# A nanobody interface around a helix methionine of a protein adenylyltransferase

One methionine, on a helix of the target, meets four different side chains of the starting binder. The target is a protein adenylyltransferase, possibly one domain of it, and the binder is a 125-residue nanobody. Every structure here is modelled, and every change in binding is a prediction, not a measurement.

Target sequence: MESKEEIICALKQQMPYLHQKYGVDKLALFGSFAKGNASRESDVDLVVEFNKTPGLRFMELAQHIEKTLGKKVDLLTPEGVRHIRVPKSRENIKKQMQYV

Starting binder sequence: QVQLVESGGGSVQAGGSLRLSCAASGTSLVFEYAGWFRQAPGKEREGVAALNTLAGKTYYADSVKGRFTVSLDNAKNTVYLQMNSLKPEDTALYYCAAIPNRRDYYDGKPRPSYWGQGTQVTVSA

Modelled complex:
Amino acid sequence: MESKEEIICALKQQMPYLHQKYGVDKLALFGSFAKGNASRESDVDLVVEFNKTPGLRFMELAQHIEKTLGKKVDLLTPEGVRHIRVPKSRENIKKQMQYV
Amino acid sequence: QVQLVESGGGSVQAGGSLRLSCAASGTSLVFEYAGWFRQAPGKEREGVAALNTLAGKTYYADSVKGRFTVSLDNAKNTVYLQMNSLKPEDTALYYCAAIPNRRDYYDGKPRPSYWGQGTQVTVSA
């Protein structure tokens, strides 16, 4: 799975399952795939928003998405984004975010 | 190169206690989410206890509430699982897993989730 459009399509198809099993409300792509400059080795960078905290299932969510995409995934929450020290990095993530 | 290493497993009799430890090696990591998972033979892996360090919240499986306590020592970057009042049903391979804090995030630096190799806990009747 190589393109932004393929990744978004795959995630979109998964959203009902992610909502039901893991409590995912919204999911947004950022980073190299969202910018259109990803390589074959690039991780997929995602911000995940939950309706209900996944609690024990957060690590399972990451593994499930990796299996679906066939790529390594970096998951951030909005709280994780807010804790990034460099303001420019936070701003860039917010500008790059493309919701699924 | 980061690795999570579990320790503290072993054999005890029912009613006993063990303390599991999990530490990152190879670099200093600050964890955003860390937890313990277990898998008994023939069963699916299940979450046991987890800690969200940013929200300061802990979560436990119903089967271990009141008996197990998860904690983090930030100075040592070590996650612990204190297991008290152990039962034969707690017998499993226990895994640590963690997602690092993104405080120093930079484009092009992968920060995947990490899993340990597991430590065996065996509880005799």
């Amino acid at each position: 799975m190589e393109s932004k459009e393929e990744i978004i399509c795959a995630l979109k198809q998964q959203m009902p399952y992610l909502h039901q099993k893991y409590g995912v409300d919204k999911l947004a792509l950022f980073g190299s795939f969202a910018k259109g400059n990803a390589s074959r080795e690039s991780d997929v960078d995602l911000v995940v928003e939950f309706n209900k905290t996944p609690g024990l299932r957060f690590m399972e969510l990451a593994q499930h998405i990796e299996k679906t995409l066939g790529k390594k995934v970096d998951l951030l929450t909005p709280e994780g984004v807010r804790h990034i020290r460099v303001p420019k990095s936070r701003e860039n993530i917010k500008k790059q975010m493309q919701y699924v | 190169q980061v690795q999570l290493v579990e320790s503290g497993g072993g054999s005890v009799q029912a009613g006993g206690s063990l303390r599991l430890s999990c530490a990152a090696s190879g670099t200093s990591l600050v964890f955003e989410y860390a937890g313990w998972f277990r898998q008994a033979p023939g069963k699916e892996r299940e979450g046991v206890a987890a800690l969200n360090t940013l929200a300061g919240k802990t979560y436990y499986a119903d089967s271990v509430k009141g008996r197990f306590t998860v904690s983090l020592d930030n100075a040592k970057n070590t996650v612990y699982l204190q297991m008290n009042s152990l039962k034969p049903e707690d017998t499993a391979l226990y895994y640590c897993a963690a997602i690092p804090n993104r405080r120093d995030y930079y484009d092009g630096k992968p920060r995947p989730s990490y899993w340990g190799q597991g430590t065996q806990v065996t509880v005799s009747a």

Numbering runs sequentially along each chain. The methionine is target Met59, touched by binder Phe37, Ala97, Ile99 and Trp115. Around it lie target Phe58 and Leu56, which are nonpolar, and a charged rim that includes target Asp74, Glu79 and Arg85. In the starting model, binder Arg102 forms a salt bridge with target Asp74, and binder Asp104 forms one with target Arg85. Each mutant below is compared with the baseline, the best design up to that point.

## The Thr53–Met59 stretch

The first mutant carries Y59P, in CDR2. Assuming the binder acquires Y59P, the complex with the target is predicted to be less stable. Tyr59 hydrogen-bonds to target Thr53 and lies against Thr53, Gly55 and Leu56, whereas Pro59 has no reliable modelled placement. A likely reason is that proline offers neither the hydroxyl nor the aromatic ring. The baseline keeps Tyr59.

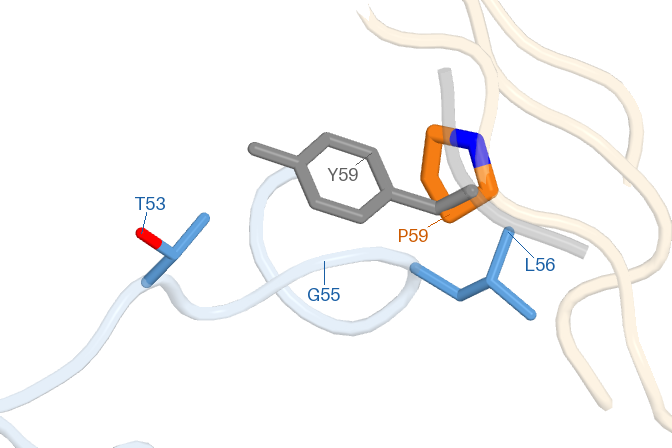
Close-up of Y59P with target residues Thr53, Gly55 and Leu56; the old side chain is gray, the new one orange and the target blue. The close-ups each come from a single predicted structure, whose polar contacts are dashed; the text goes by what most predictions agree on, which may be fewer bonds.

The next mutant combines Y33W in CDR1 with S113L in CDR3. The binder with Y33W/S113L is predicted to outbind the baseline. Tyr33 hydrogen-bonds to the backbone of target Gly55 and touches Phe58; Trp33 gives up that bond but contacts Gly55, Phe58 and Met59. Ser113 only grazes target Met59 and Ala62, while Leu113 rests on both and on Gln63. Elsewhere, binder Tyr105 loses target Ile84 and Trp115 loses Met59. The added nonpolar surface probably suits this area, though the two replacements cannot be credited separately. Both are carried forward.

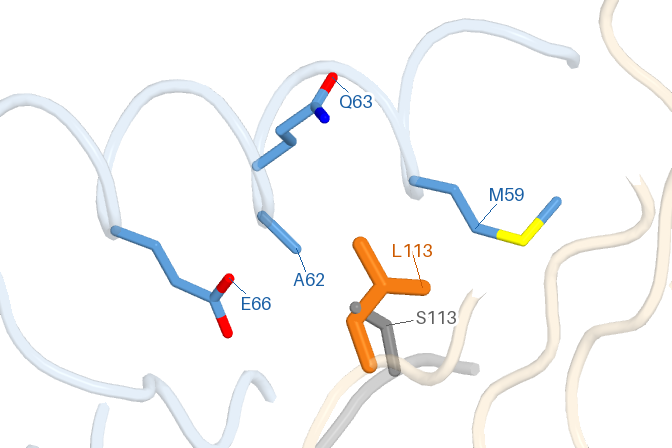
Close-up of S113L with target residues Met59, Ala62, Gln63 and Glu66.

## From the Glu79–His83 helix to Met59

L54I is a CDR2 replacement facing another target helix. Relative to the baseline, L54I seems to leave predicted complex formation with the target unaffected. Leu54 touches target His83; Ile54 touches His83 and Glu79. The two side chains are alike in size and polarity, which probably explains the small effect. The baseline keeps Leu54.

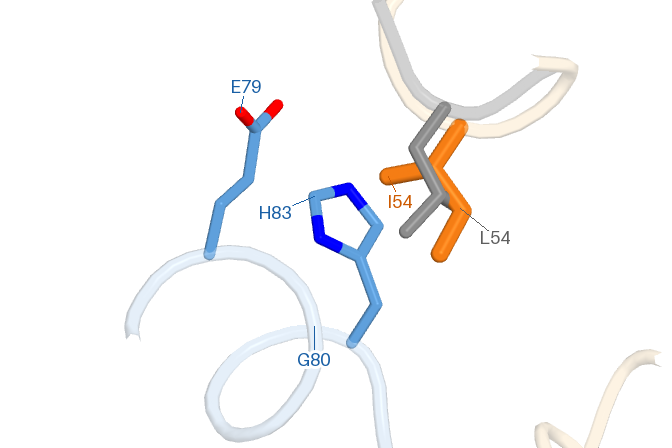
Close-up of L54I with target residues Glu79, Gly80 and His83.

L113Q tests the newly introduced leucine by itself. Assuming the binder acquires L113Q, the complex with the target is predicted to be less stable. Leu113 contacts target Met59, Ala62 and Gln63, whereas Gln113 keeps only a hydrogen bond to the backbone of Met59. Binder Ala97 gains contact with Met59, and Trp33 loses it. One polar bond apparently does not repay the lost nonpolar contact. Leu113 stays.

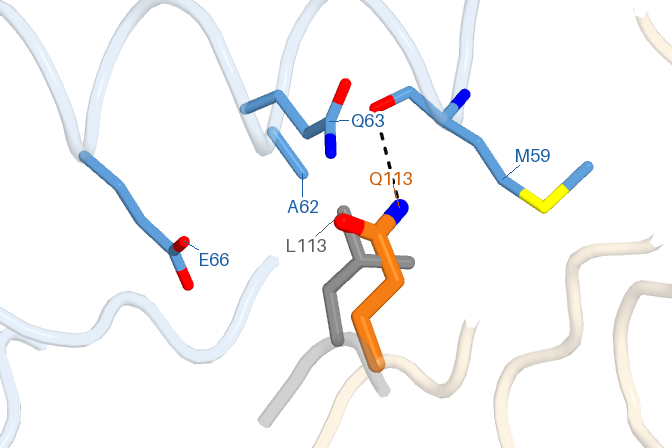
Close-up of L113Q with target residues Met59, Ala62, Gln63 and Glu66.

L54I returns in the next mutant, joined by Y106D in CDR3. The binder with L54I/Y106D is predicted to match the baseline. Ile54 keeps the contact with target His83, and residue 106 merely grazes target Ser89 as either tyrosine or aspartate. Binder Tyr105 regains target Ile84. Position 106 seems to have little contact to lose. Neither replacement is carried forward.

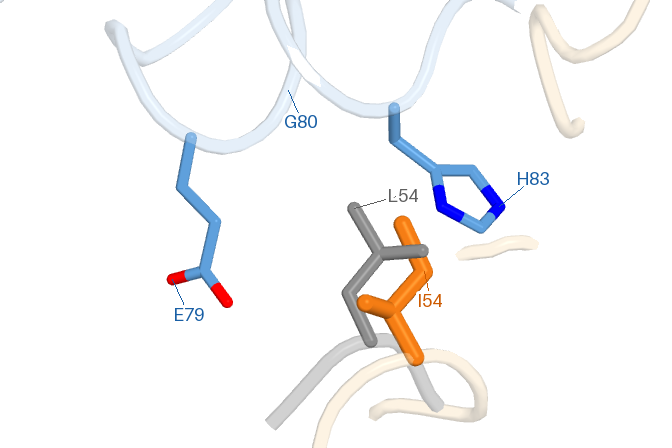
Close-up of L54I with target residues Glu79, Gly80 and His83.

## The Asp43–Lys72 edge

P112H changes a CDR3 residue beside target Lys72. Relative to the baseline, P112H seems to favor predicted complex formation with the target. Pro112 touches Lys72; His112 retains that contact and adds a hydrogen bond to target Asp43. Binder Tyr105 also gains target Ile84. The polar imidazole, unlike proline's ring, can pair with the acidic Asp43, a plausible source of the gain. His112 joins the baseline.

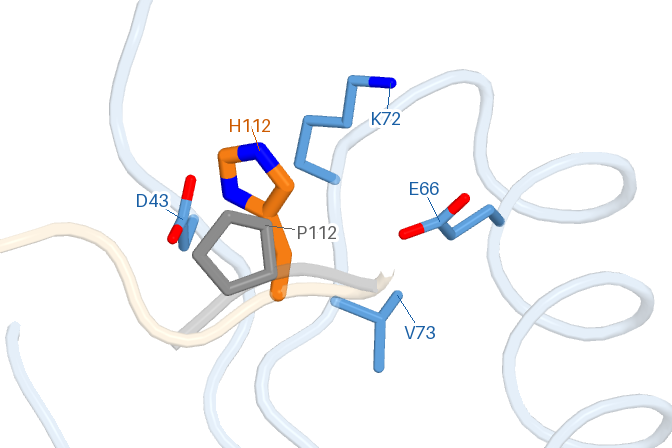
Close-up of P112H with target residues Asp43, Glu66, Lys72 and Val73.

## The Phe58–Met59 surface

The next mutant combines A50I in CDR2 with I99L and L113Y in CDR3. Assuming the binder acquires A50I/I99L/L113Y, the complex with the target is predicted to be far less stable. Beforehand, Ala50 grazes target Leu56 and Met59, Ile99 lies against Phe58 and Met59, and Leu113 touches Met59 and Gln63. None of the three new side chains has a dependable modelled position, so the contacts cannot show which replacement is responsible. The baseline is unchanged.

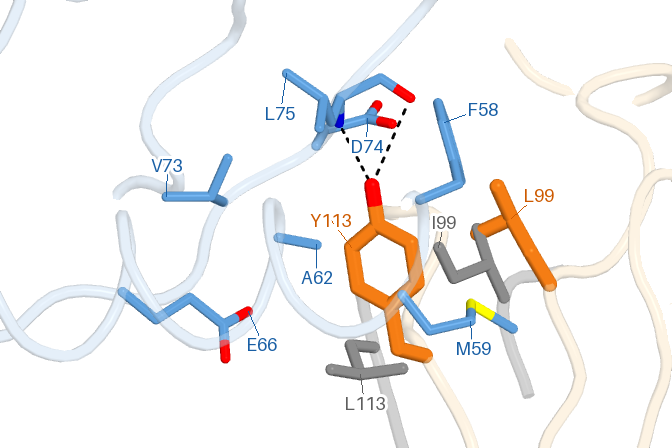
Close-up of L113Y and I99L with target residues Phe58, Met59, Ala62, Glu66, Val73, Asp74 and Leu75.

A50Y is paired with R103E, in CDR3. The binder with A50Y/R103E is predicted to underperform the baseline by a wide margin. Arg103 shares a backbone-to-backbone hydrogen bond with target Arg85 and touches it despite the like charges. Glu103 would bring an opposite charge, so charge alone does not account for the drop. Neither new side chain is placed reliably, and the cause stays open. Ala50 and Arg103 remain.

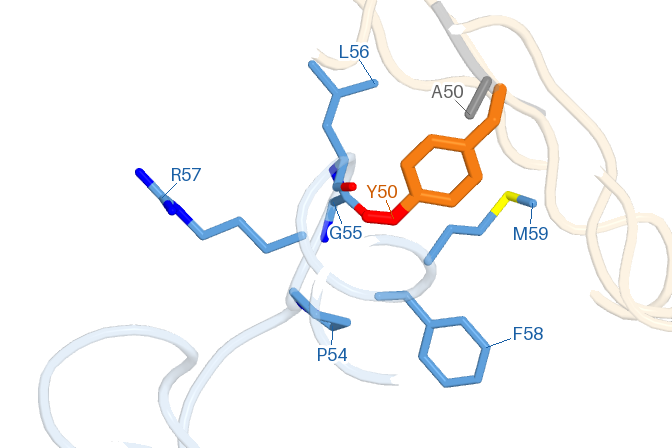
Close-up of A50Y with target residues Pro54, Gly55, Leu56, Arg57, Phe58 and Met59.

A98M enlarges a CDR3 side chain near Met59. Relative to the baseline, A98M seems to leave predicted complex formation with the target unaffected. Both Ala98 and Met98 only graze target Met59, and binder Leu113 loses its contact there. The longer side chain apparently finds no useful new surface. Ala98 stays.

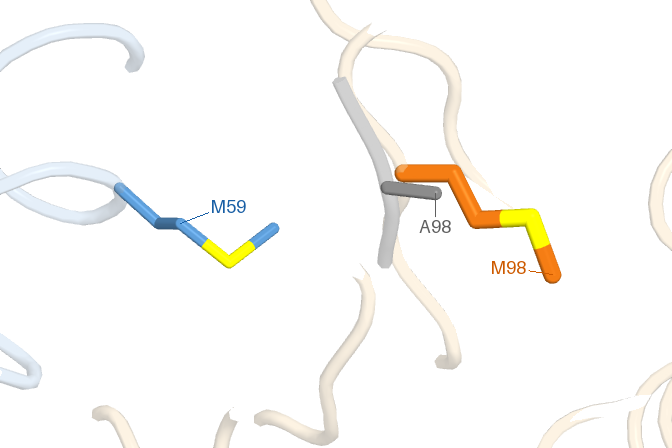
Close-up of A98M with target residue Met59.

The next mutant carries three CDR3 replacements, I99W, R103W and Y106E. Assuming the binder acquires I99W/R103W/Y106E, the complex with the target is predicted to be far less stable. Trp99 reaches target Phe58, Ala62, Asp74 and Leu75 and hydrogen-bonds to the backbone of Leu75, but leaves Met59. Trp103 only grazes Ile84, Arg85 and Val86, and residue 106 has no steady contact before or after. Binder Glu32 gains a hydrogen bond to target Thr77. In exchange, Trp33 loses Met59, Phe37 loses Glu60, and Gly47 loses a backbone hydrogen bond to Glu60. Crowding by the large tryptophans may contribute, but the three effects are not separable. The baseline stands.

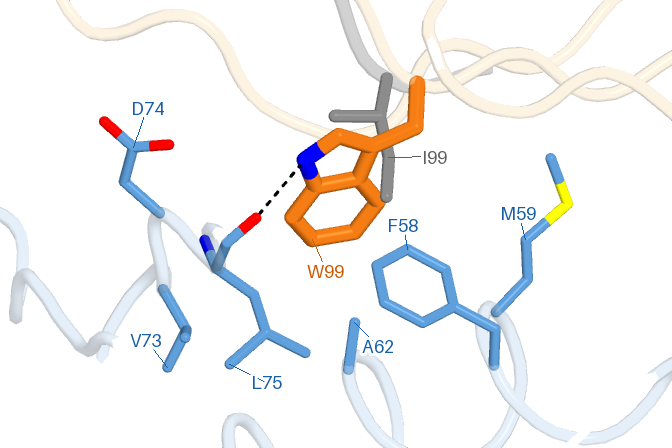
Close-up of I99W with target residues Phe58, Met59, Ala62, Val73, Asp74 and Leu75.

W33V and Y59I replace two aromatic residues, in CDR1 and CDR2. The binder with W33V/Y59I is predicted to underperform the baseline by a wide margin. Trp33 spans target Gly55, Phe58 and Met59; Val33 keeps only Met59. Ile59 retains the contacts with Gly55 and Leu56. The loss of aromatic surface is a reasonable suspect, shared between the two positions. Trp33 and Tyr59 remain.

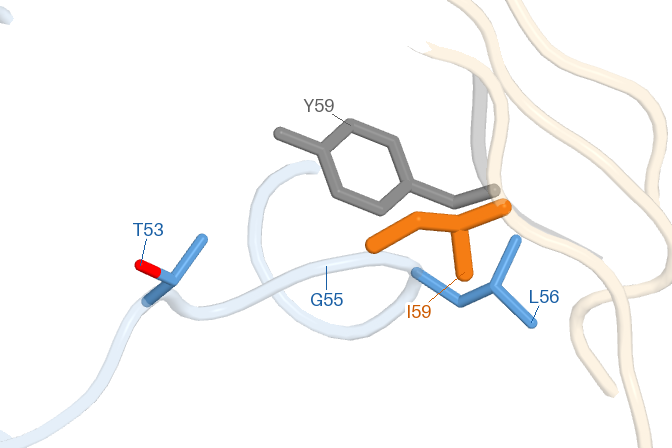
Close-up of Y59I with target residues Thr53, Gly55 and Leu56.

I99V trims a CDR3 side chain slightly. Relative to the baseline, I99V seems to leave predicted complex formation with the target unaffected. Ile99 lies against target Phe58 and Met59, which Val99 only grazes, while binder Leu54 gains Glu79. The change in nonpolar bulk is small, in keeping with the result. Ile99 stays.

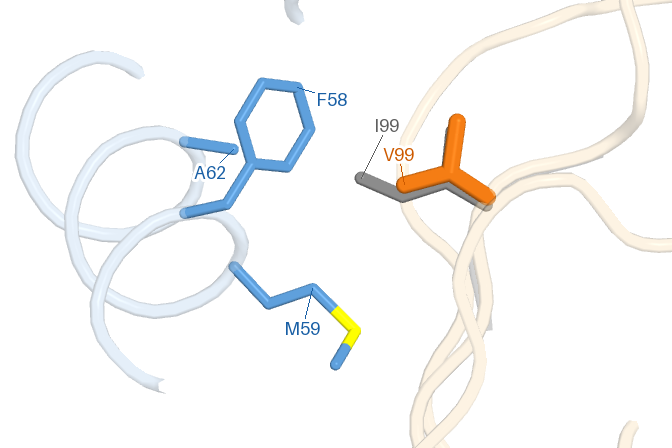
Close-up of I99V with target residues Phe58, Met59 and Ala62.

## The charged rim

D104Q and H112L both alter polar CDR3 residues. Assuming the binder acquires D104Q/H112L, the complex with the target is predicted to be less stable. Asp104 has a salt bridge with target Arg85, but Gln104 has no steady contact. Leu112 touches target Asp43 without the hydrogen bond of His112, and loses Lys72. Binder Pro110 gains Asp43 and Asp74, and Arg111 gains a backbone hydrogen bond to Asp74, while Arg103 loses its backbone bond with Arg85 and Tyr105 loses Ile84. Lost charge and polarity may outweigh the gains. Asp104 and His112 stay.

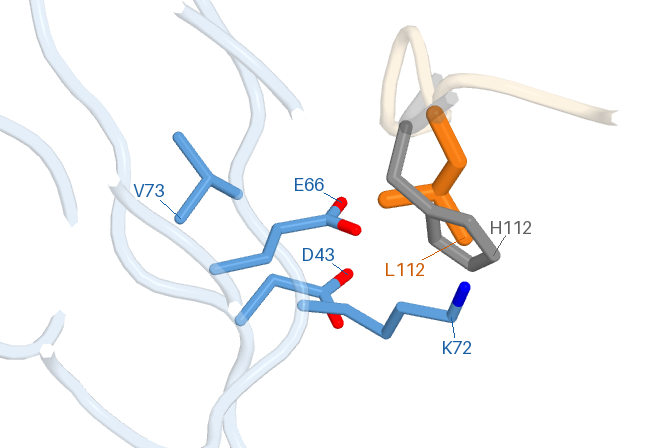
Close-up of H112L with target residues Asp43, Glu66, Lys72 and Val73.

The next mutant joins E32Y in CDR1 with L54I and A55R in CDR2. The binder with E32Y/L54I/A55R is predicted to outbind the baseline. Glu32 has no steady contact; Tyr32 touches target Phe58, Leu76 and Gly80 and hydrogen-bonds to both the backbone and the side chain of Thr77. Ile54 contacts Glu79 and His83. Ala55 is idle, whereas Arg55 forms a salt bridge with Glu79. Binder Arg111 gains Asp74, and Arg102 loses Leu76. L54I made no clear difference alone, so Tyr32 and Arg55 are the likelier contributors, in unknown shares. All three are carried forward.

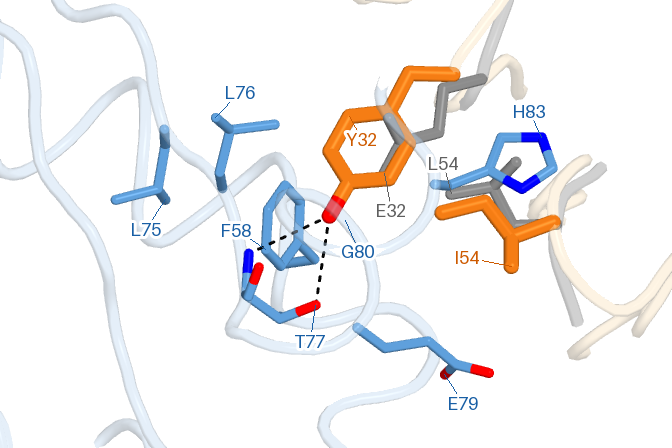
Close-up of E32Y and L54I with target residues Phe58, Leu75, Leu76, Thr77, Glu79, Gly80 and His83.

Y32K, I54A and R102E span all three CDRs. Relative to the baseline, Y32K/I54A/R102E seems to strongly disfavor predicted complex formation with the target. Lys32 only grazes target His83, and Ala54 touches nothing steadily. Arg102 has salt bridges with target Asp45 and Asp74; Glu102 instead touches Leu76, Gly80 and Ile84. Contacts from binder Arg55 to Glu79, Tyr59 to Thr53 and Leu113 to Met59 also vanish. Placing a negative charge near two aspartates is probably unfavorable, but the blame is shared. The baseline holds.

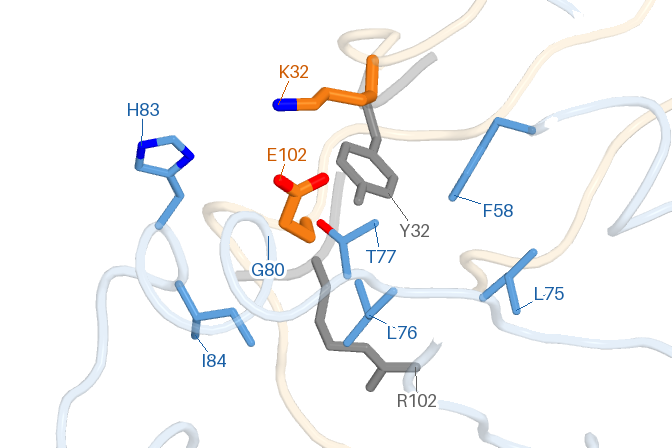
Close-up of R102E and Y32K with target residues Phe58, Leu75, Leu76, Thr77, Gly80, His83 and Ile84.

R102K and L113M are milder CDR3 replacements. Assuming the binder acquires R102K/L113M, the complex with the target is predicted to be less stable. Lys102 keeps the salt bridge with target Asp74 but not Asp45, and gains Leu76 and Ile84. Met113 trades Gln63 for Ala62 while holding Met59. Binder His112 gains contact with Asp43; Tyr59 loses Thr53 and Ile99 loses Met59. The missing salt bridge may matter, though L113M is not excluded. Arg102 and Leu113 stay.

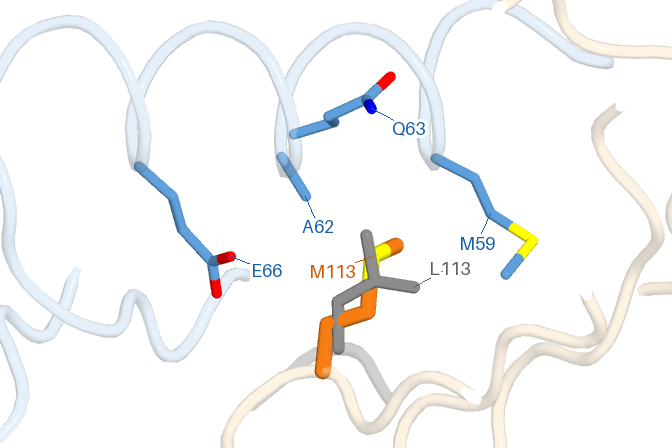
Close-up of L113M with target residues Met59, Ala62, Gln63 and Glu66.

Y32L, N101L and R102F put nonpolar side chains at three positions. The binder with Y32L/N101L/R102F is predicted to underperform the baseline by a wide margin. None of the new residues holds a steady target contact, although Asn101 only grazed His83 to begin with. Binder Ile54 and Arg55 lose Glu79, and Tyr59 loses Thr53. The lost hydrogen bonds of Tyr32 and salt bridges of Arg102 offer a likely, unseparated explanation. The baseline is retained.

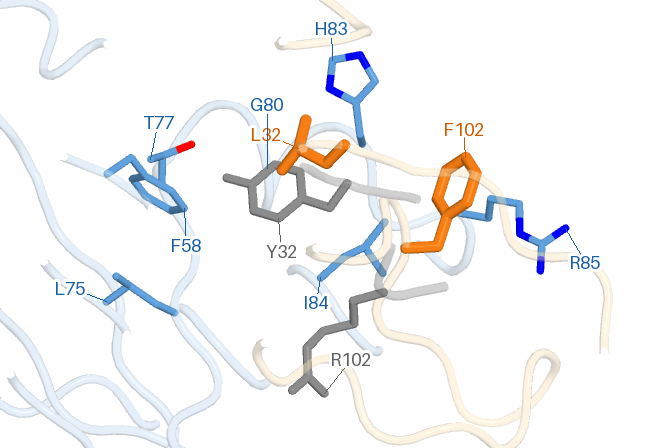
Close-up of Y32L and R102F with target residues Phe58, Leu75, Thr77, Gly80, His83, Ile84 and Arg85.

R103D and R111Y replace two CDR3 arginines. Relative to the baseline, R103D/R111Y seems to strongly disfavor predicted complex formation with the target. Yet Asp103 forms a salt bridge with target Arg85, where Arg103 has a like charge nearby. Tyr111 keeps Asp74, adds Leu76 and makes a backbone hydrogen bond to Asp74, as does His112. These contacts look favorable and do not explain the result. Both arginines stay.

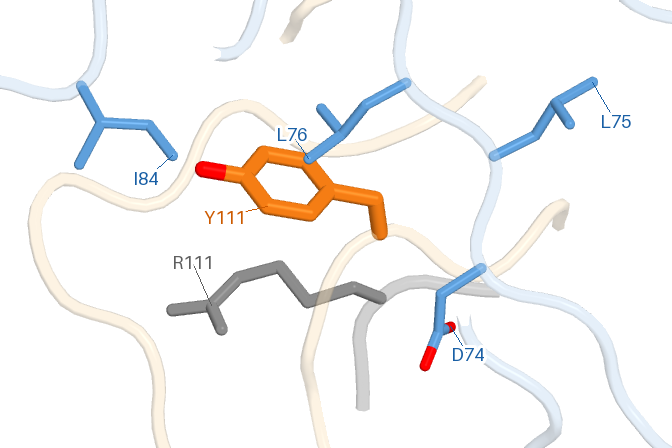
Close-up of R111Y with target residues Asp74, Leu75, Leu76 and Ile84.

## The complete interface

The best design overall is the one carrying E32Y/Y33W/L54I/A55R/P112H/S113L, and it is predicted to bind far better than the start.

Final binder sequence: QVQLVESGGGSVQAGGSLRLSCAASGTSLVFYWAGWFRQAPGKEREGVAALNTIRGKTYYADSVKGRFTVSLDNAKNTVYLQMNSLKPEDTALYYCAAIPNRRDYYDGKPRHLYWGQGTQVTVSA

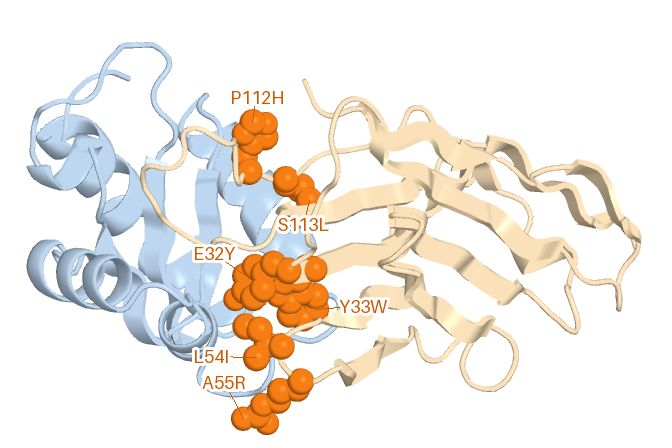
The whole final complex, with the target pale blue, the binder pale orange and the side chains that differ from the start shown as orange spheres.

## What this target wants from a binder

Around target Phe58 and Met59, the predictions favor nonpolar side chains of fitting size. Leucine at binder position 113 is preferred to glutamine in a direct test; methionine and tyrosine there appear only in weaker combinations. Isoleucine and valine are about equal at 99. Position 50 is best left as alanine, since both larger residues tried there belong to much weaker mutants. Tryptophan at 33 and tyrosine at 59 supply aromatic contact, and proline at 59 is to be avoided.

At the rim, the predictions favor matching the target's charges and polar groups. Arginine at 102 faces Asp45 and Asp74, arginine at 55 pairs with Glu79, and tyrosine at 32 serves Thr77 and its nonpolar neighbors. Histidine at 112 improves on proline beside Asp43. Every replacement of Arg102 or Tyr32 in the final background falls short, though always in company. Aspartate at 104 is worth keeping for Arg85, with the same caveat.

Arg103 is a caution: glutamate, tryptophan and aspartate all occur in much weaker combinations, even though an acid there should suit Arg85. Positions 54 and 98 tolerate the conservative or nonpolar changes tested singly, and 106 accepts aspartate alongside L54I, so they offer less to gain.